# Fitting a minibinder to the helices of prefoldin subunit beta

The surface that this binder covers on prefoldin subunit beta is long and helical, with hydrophobic side chains set among glutamines, asparagines and charged residues. The binder has 64 residues and lies against it mainly through helix 1. All structures and binding outcomes here are computed, and none has been measured.

Target sequence: MDKITEENIQEKINLFQQMQQQAQALTQQTSQIEMSVNEIERTLNEIEDTNDKSTLYRAIGSIMQKVDNVKQLKKELMDEKETLEIRNKSLKGQVENLNVQINEMQSKLTPIVQSLQENKNQDVTQ

Starting binder sequence: STLSPAERRRKIEQIILALLRWVDYFDSREAARGITGRGARRRARERARERRRLLAQLRAFRAQ

Predicted structure:
Amino acid sequence: MDKITEENIQEKINLFQQMQQQAQALTQQTSQIEMSVNEIERTLNEIEDTNDKSTLYRAIGSIMQKVDNVKQLKKELMDEKETLEIRNKSLKGQVENLNVQINEMQSKLTPIVQSLQENKNQDVTQ
Amino acid sequence: STLSPAERRRKIEQIILALLRWVDYFDSREAARGITGRGARRRARERARERRRLLAQLRAFRAQ
């Protein structure tokens, strides 16, 4: 990370805040994906014993569609779960990378407060 | 250039507030993920100390 100076400190503050907002957004996305995965798991458990003799309906917007092929529905749900899990793993990696960058910026910004208050030296970095 | 006194005060406050938001975010993240154990308790204590320090710093700064 580049040296923080009086000339670039506002840019660094903005970047720090932007990275925090992104980390929060990605974390919210991972939570939403985990909720979706859990719902798929519950649905798969609920239909585990369902066969062609059982009547199932699925929601498509505002209408309910009869499910004609329960085996195919199970496969589609399992495929969706796997896709979400792969995406979630990628997002978690991005969050951890952002956390590292934010922590590094935090370590640089924490001491700057004292230096800016004193104003005896035009170079605010060490 | 040199920042004016008003600009300097505004930037110092922005930094302290941003640091506080990060400490709170990290606590919320570990709590939401159910991370527990000796390491998690140690990290939570470290963040609690940092939060107290930052709040005291902000309070002292605003009292000037």

Each variant makes one swap in the template, the best binder so far, and is compared with it. Only a swap predicted to improve binding is carried forward.

## The binder's helices and N-terminal loop

Binding-wise, the Ala18 to Val variant is predicted to be impaired. Alanine rests against target Phe16 and has a backbone hydrogen bond with target Gln20. The variant has no reliable docked position, perhaps because a branched side chain crowds this close approach.

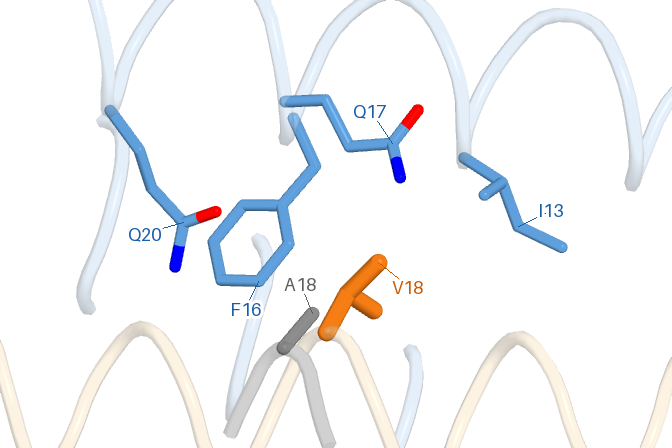
Ala18 to Val, with the old side chain gray, the new one orange, and target residues including Phe16 and Gln20 blue. In every panel, a dashed line is a polar contact in that particular model; the description keeps to bonds found in a majority of the models.

The bottom line on Trp22 to Phe is poorer predicted binding. Tryptophan contacts target Gln20, Asn99 and Ile102 and hydrogen-bonds to Asn103. Phenylalanine is still bulky but cannot donate that bond, a possible reason why its complex is uncertain.

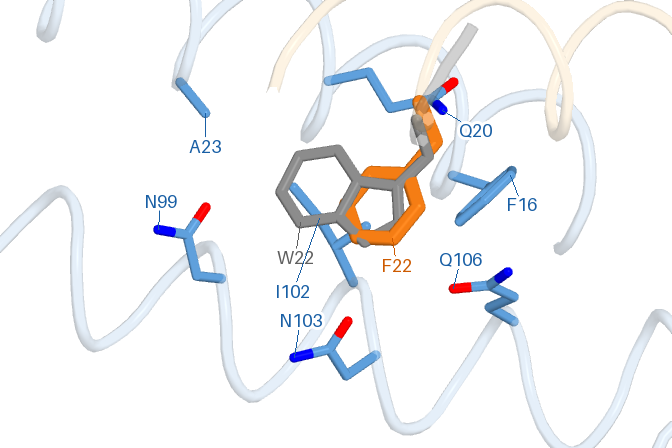
Trp22 to Phe, beside target Gln20, Asn99, Ile102 and Asn103.

The Thr2 to Lys variant is expected to bind much as the template does. Either residue only grazes target Glu6 from the binder's N-terminal loop, so the added charge seems to gain little.

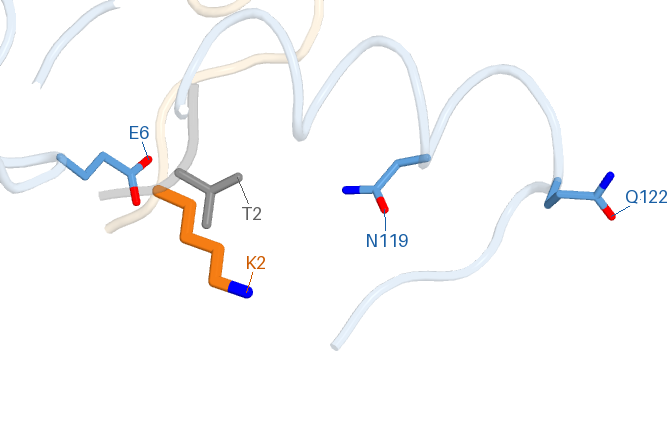
Thr2 to Lys, near target Glu6.

In modelled binding, the Ile15 to Val variant is impaired. Isoleucine nestles among target Ile13, Leu109 and Val113. Valine, a carbon smaller, may fill this hydrophobic patch less well, though its placement is too uncertain to tell.

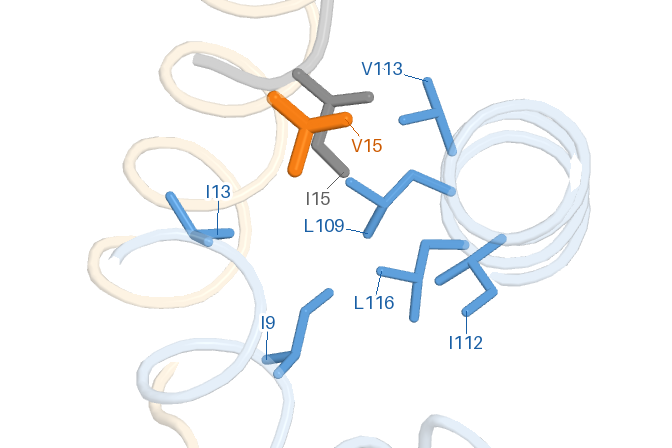
Ile15 to Val, among target Ile13, Leu109 and Val113.

For Trp22 to Asp, the prediction is poorer binding. A short, charged group replaces the ring that lies against target Ile102, and no dependable pose emerges. Partly burying a carboxylate would plausibly cost it favorable contacts with water.

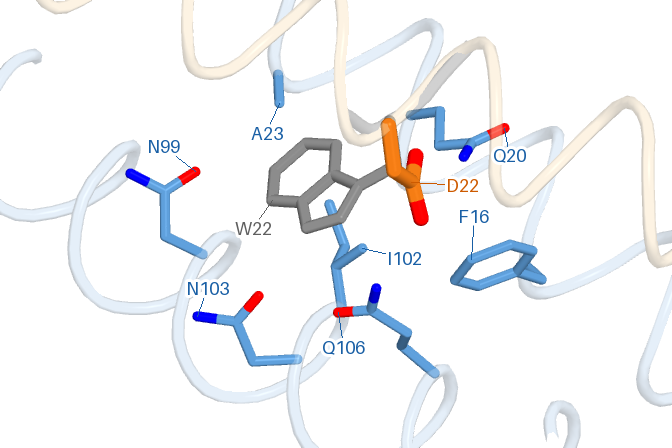
Trp22 to Asp, overlaid on the template's pose near target Gln20, Ile102 and Asn103.

The Leu19 to Tyr variant is expected to bind about as avidly as the template. Both side chains meet target Phe16 and Gln106, and tyrosine adds hydrogen bonds to target Thr110 and the Gln106 backbone. These may only repay the cost of taking its hydroxyl out of water.

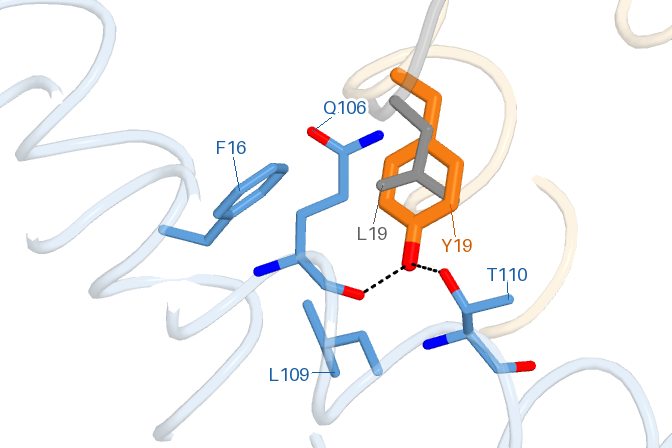
Leu19 to Tyr, beside target Phe16, Gln106 and Thr110.

Binding by the Gln57 to Leu variant is predicted to be impaired. Glutamine, on helix 2, only brushes target Val113, and the variant cannot be placed with confidence. So slight a contact does not explain the loss.

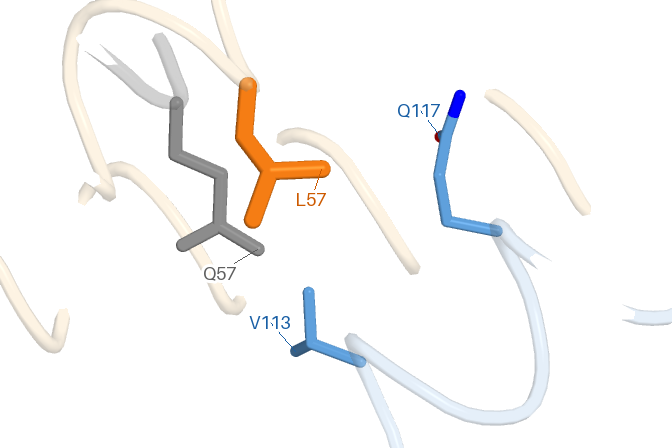
Gln57 to Leu, near target Val113 and Gln117.

The computed result of Ala18 to Gln is poorer binding. Alanine's fit against target Phe16 and Gln20 gives way to an ill-defined complex. Since polar glutamine fares like nonpolar valine, size is the likelier problem.

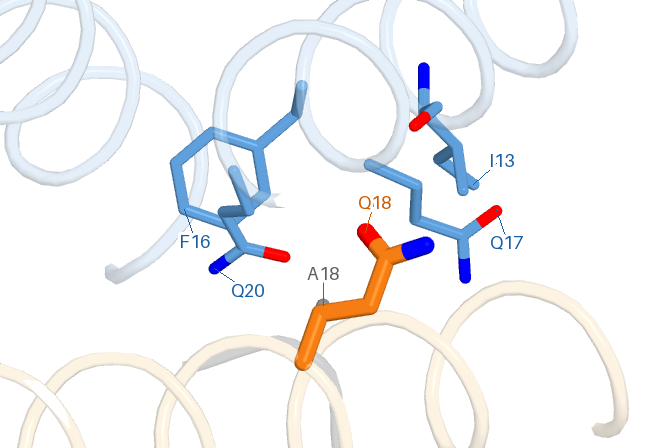
Ala18 to Gln, overlaid on the template's pose beside target Phe16 and Gln20.

The Thr2 to Arg variant is predicted to bind about as well as the template. Arginine, like threonine, makes only glancing contact with target Glu6. Opposite charges can be neighbors without forming a salt bridge.

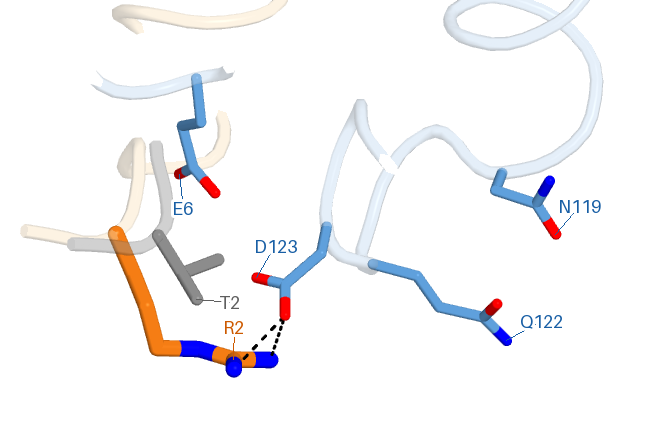
Thr2 to Arg, with target Glu6 and Asn119.

## The early turns of helix 1

Binding-wise, the Lys11 to Leu variant is predicted to be improved, and it becomes the template. Lysine lies against target Ile9 and Ile13 and hydrogen-bonds to Gln10, whereas leucine simply rests on Gln10. The contacts alone do not explain the gain, but an uncharged, helix-favoring residue may better suit a site beside isoleucines.

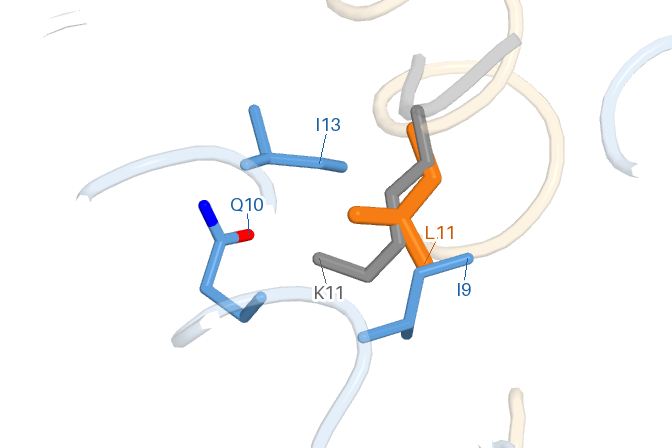
Lys11 to Leu, beside target Ile9, Gln10 and Ile13.

The bottom line on Gln14 to Tyr is much poorer predicted binding. Glutamine only skims target Gln10, Ile13 and Gln17, yet tyrosine leaves the docking unresolved. A lightly engaged position may still lack room for a rigid ring.

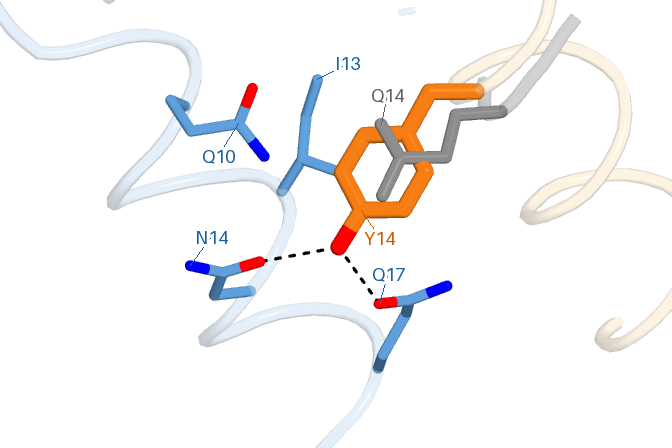
Gln14 to Tyr, facing target Gln10, Ile13 and Gln17.

The Arg9 to Lys variant is expected to bind much like the template. Arginine sits near the like charge of target Lys120, while lysine has no lasting target contact. Hydrogen bonds appear from binder Gln14 to target Gln10 and binder Gln64 to target Lys120, without evident benefit.

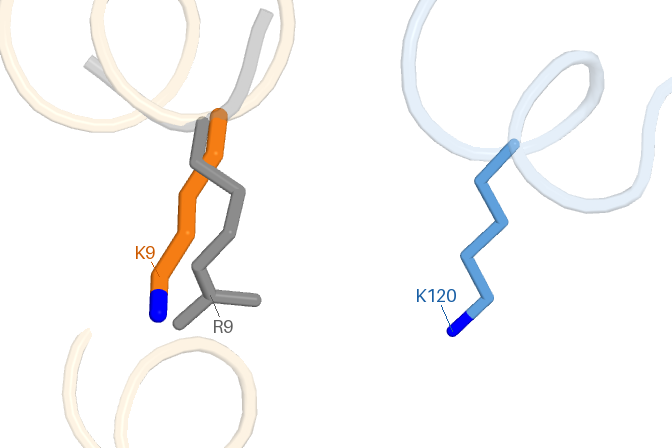
Arg9 to Lys, near target Lys120.

On the Leu11 template, the Ile15 to Val variant is again impaired in predicted binding. Here isoleucine touches target Ile13 and Val113, and valine touches these and Leu109. Reaching the same patch is apparently not enough, and the smaller side chain probably fills it less snugly.

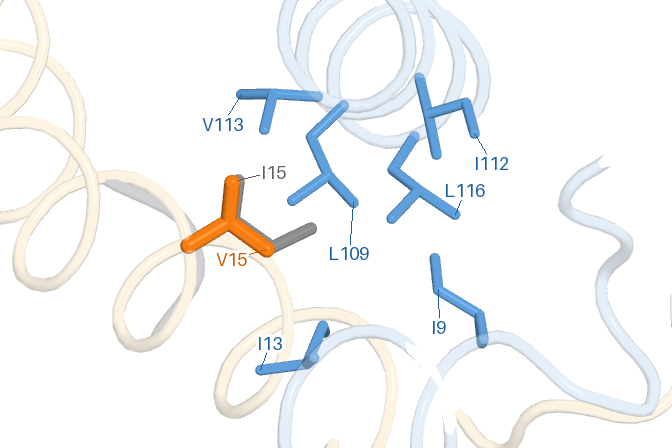
Ile15 to Val on the Leu11 template, among target Ile13, Leu109 and Val113.

For Ala18 to Phe, the prediction is much poorer binding. A ring replaces the methyl group facing target Phe16, and no trustworthy pose results. The largest residue tried here fares worst, supporting the inference that space is tight.

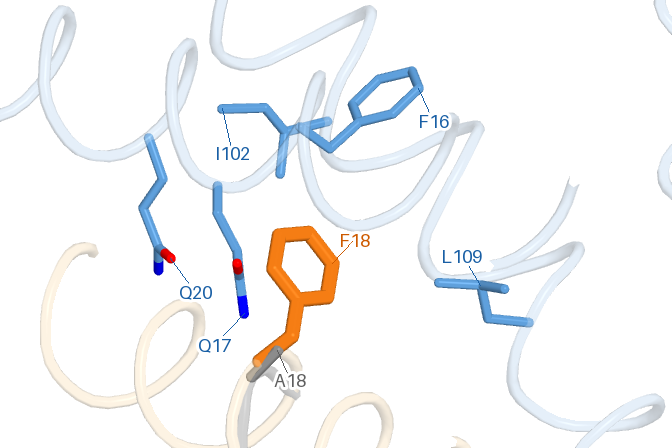
Ala18 to Phe, beside target Phe16, Gln17 and Gln20.

## The edge at helix 2

The Gln57 to Ile variant is expected to bind about as avidly as the template. In this template glutamine hydrogen-bonds to target Gln117. Isoleucine instead leans on target Val113 and Gln117, seemingly an even trade.

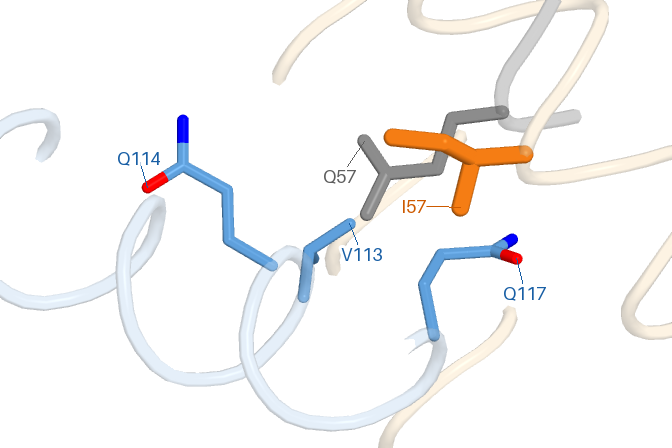
Gln57 to Ile, beside target Val113 and Gln117.

In modelled binding, the Gln57 to Tyr variant is essentially unchanged. The bond to target Gln117 gives way to packing against Val113 and Gln114. None of the more hydrophobic residues tried at this edge outdoes glutamine.

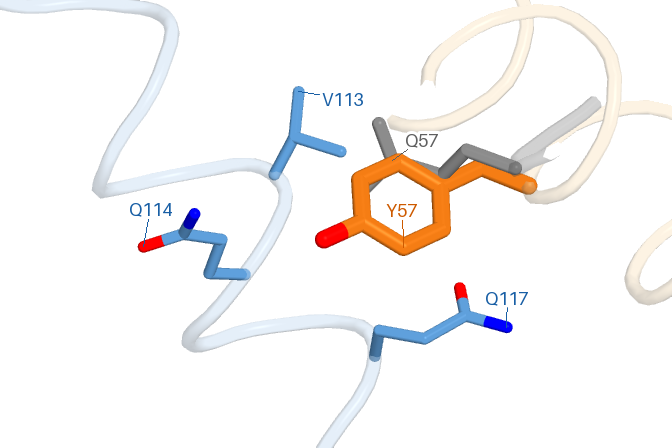
Gln57 to Tyr, beside target Val113, Gln114 and Gln117.

## The later turns of helix 1 and the N-terminal loop

The bottom line on Trp22 to Ala is greatly improved predicted binding, and the swap joins the template. Tryptophan's contacts with target Asn99, Ile102 and Asn103 disappear, while alanine meets target Phe16 and forms a backbone hydrogen bond with Gln20. Binder Tyr25 switches its hydrogen bond from target Thr27 to Asn99, and binder Ser1 and Gln14 gain bonds to target Glu6 and Gln10, respectively.

Such widespread changes suggest that a small, neutral residue lets the whole helix settle better. Phenylalanine, by contrast, keeps much of the bulk and aspartate adds a charge, although both are judged against the starting design.

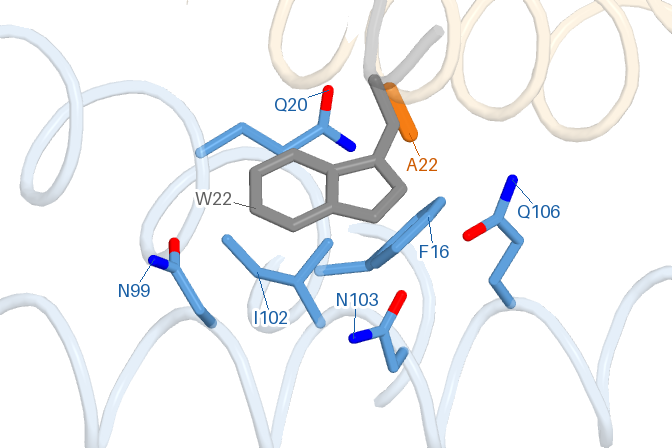
Trp22 to Ala, with target Phe16, Gln20, Ile102 and Asn103.

On the Ala22 template, the Thr2 to Arg variant is expected to bind with little change. It keeps threonine's backbone hydrogen bond to target Glu6 and adds a salt bridge with Glu7. An ion pair on a terminal loop may be too exposed to contribute much.

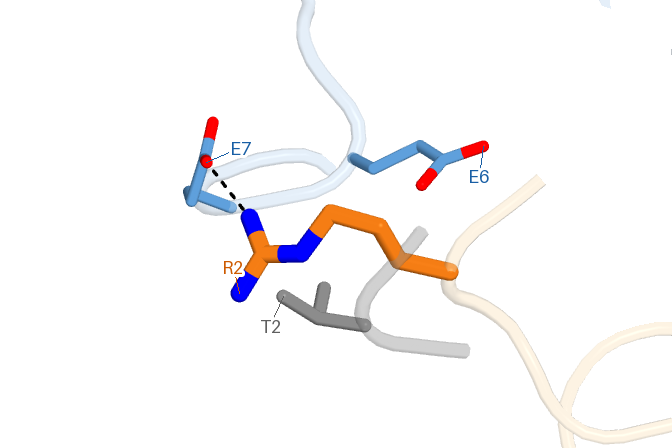
Thr2 to Arg, beside target Glu6 and Glu7.

Binding-wise, the Arg29 to Tyr variant is predicted to be improved, and it is kept. Arginine's salt bridge with target Glu96 is replaced by a ring lying against target Thr27 and Val95. Binder Tyr25 now reaches target Ile102, and binder Arg33 gains a hydrogen bond to target Thr30 and a salt bridge with Glu34. These gains appear to outweigh the loss of both the old bridge and binder Gln14's bond to target Gln10.

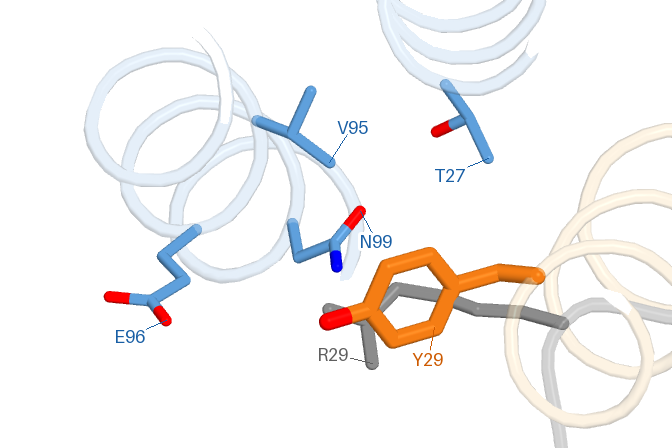
Arg29 to Tyr, beside target Thr27, Val95 and Glu96.

## The interface as a whole

The best design combines Lys11 to Leu, Trp22 to Ala and Arg29 to Tyr. Its interface is modelled with confidence, and its predicted binding is far better than that of the start.

Final binder sequence: STLSPAERRRLIEQIILALLRAVDYFDSYEAARGITGRGARRRARERARERRRLLAQLRAFRAQ

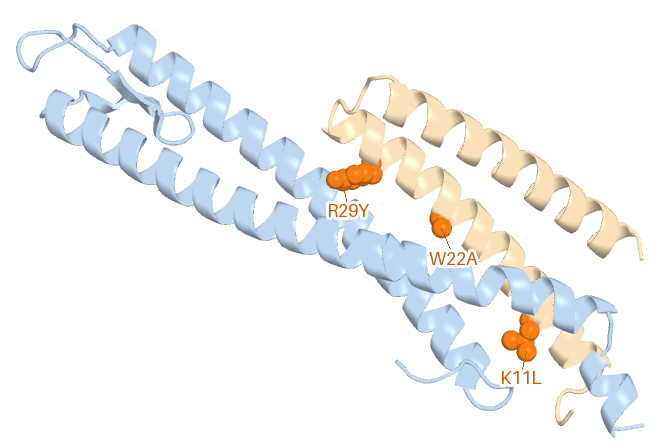
The final complex, with the target pale blue, the binder pale orange, and the changed side chains Leu11, Ala22 and Tyr29 as orange spheres.

The predictions favor a binder helix whose side chains vary in size to match the target. Its early turns call for aliphatic residues: Leu11 against target Ile9, Ile12 against target Leu116, Ile16 against target Val113, and a full-sized Ile15 among target Ile9, Ile13, Leu109 and Val113.

In the middle, opposite target Phe16 and Gln20, they favor alanine at binder positions 18 and 22, with leucine or tyrosine at 19. Farther along, aromatic rings carry the interface: binder Tyr25 and Phe26 cover target Asn99 and Ile102, and binder Tyr29 covers target Thr27 and Val95. The roles of binder positions 12, 16, 25 and 26 rest on modelled contacts alone.

The predictions argue against enlarging binder Ala18, shortening Ile15, or placing tyrosine at 14, leucine at 57, or a bulky or acidic residue at 22. They give little reward for basic swaps at binder positions 2 and 9, and favor above all a close fit along helix 1.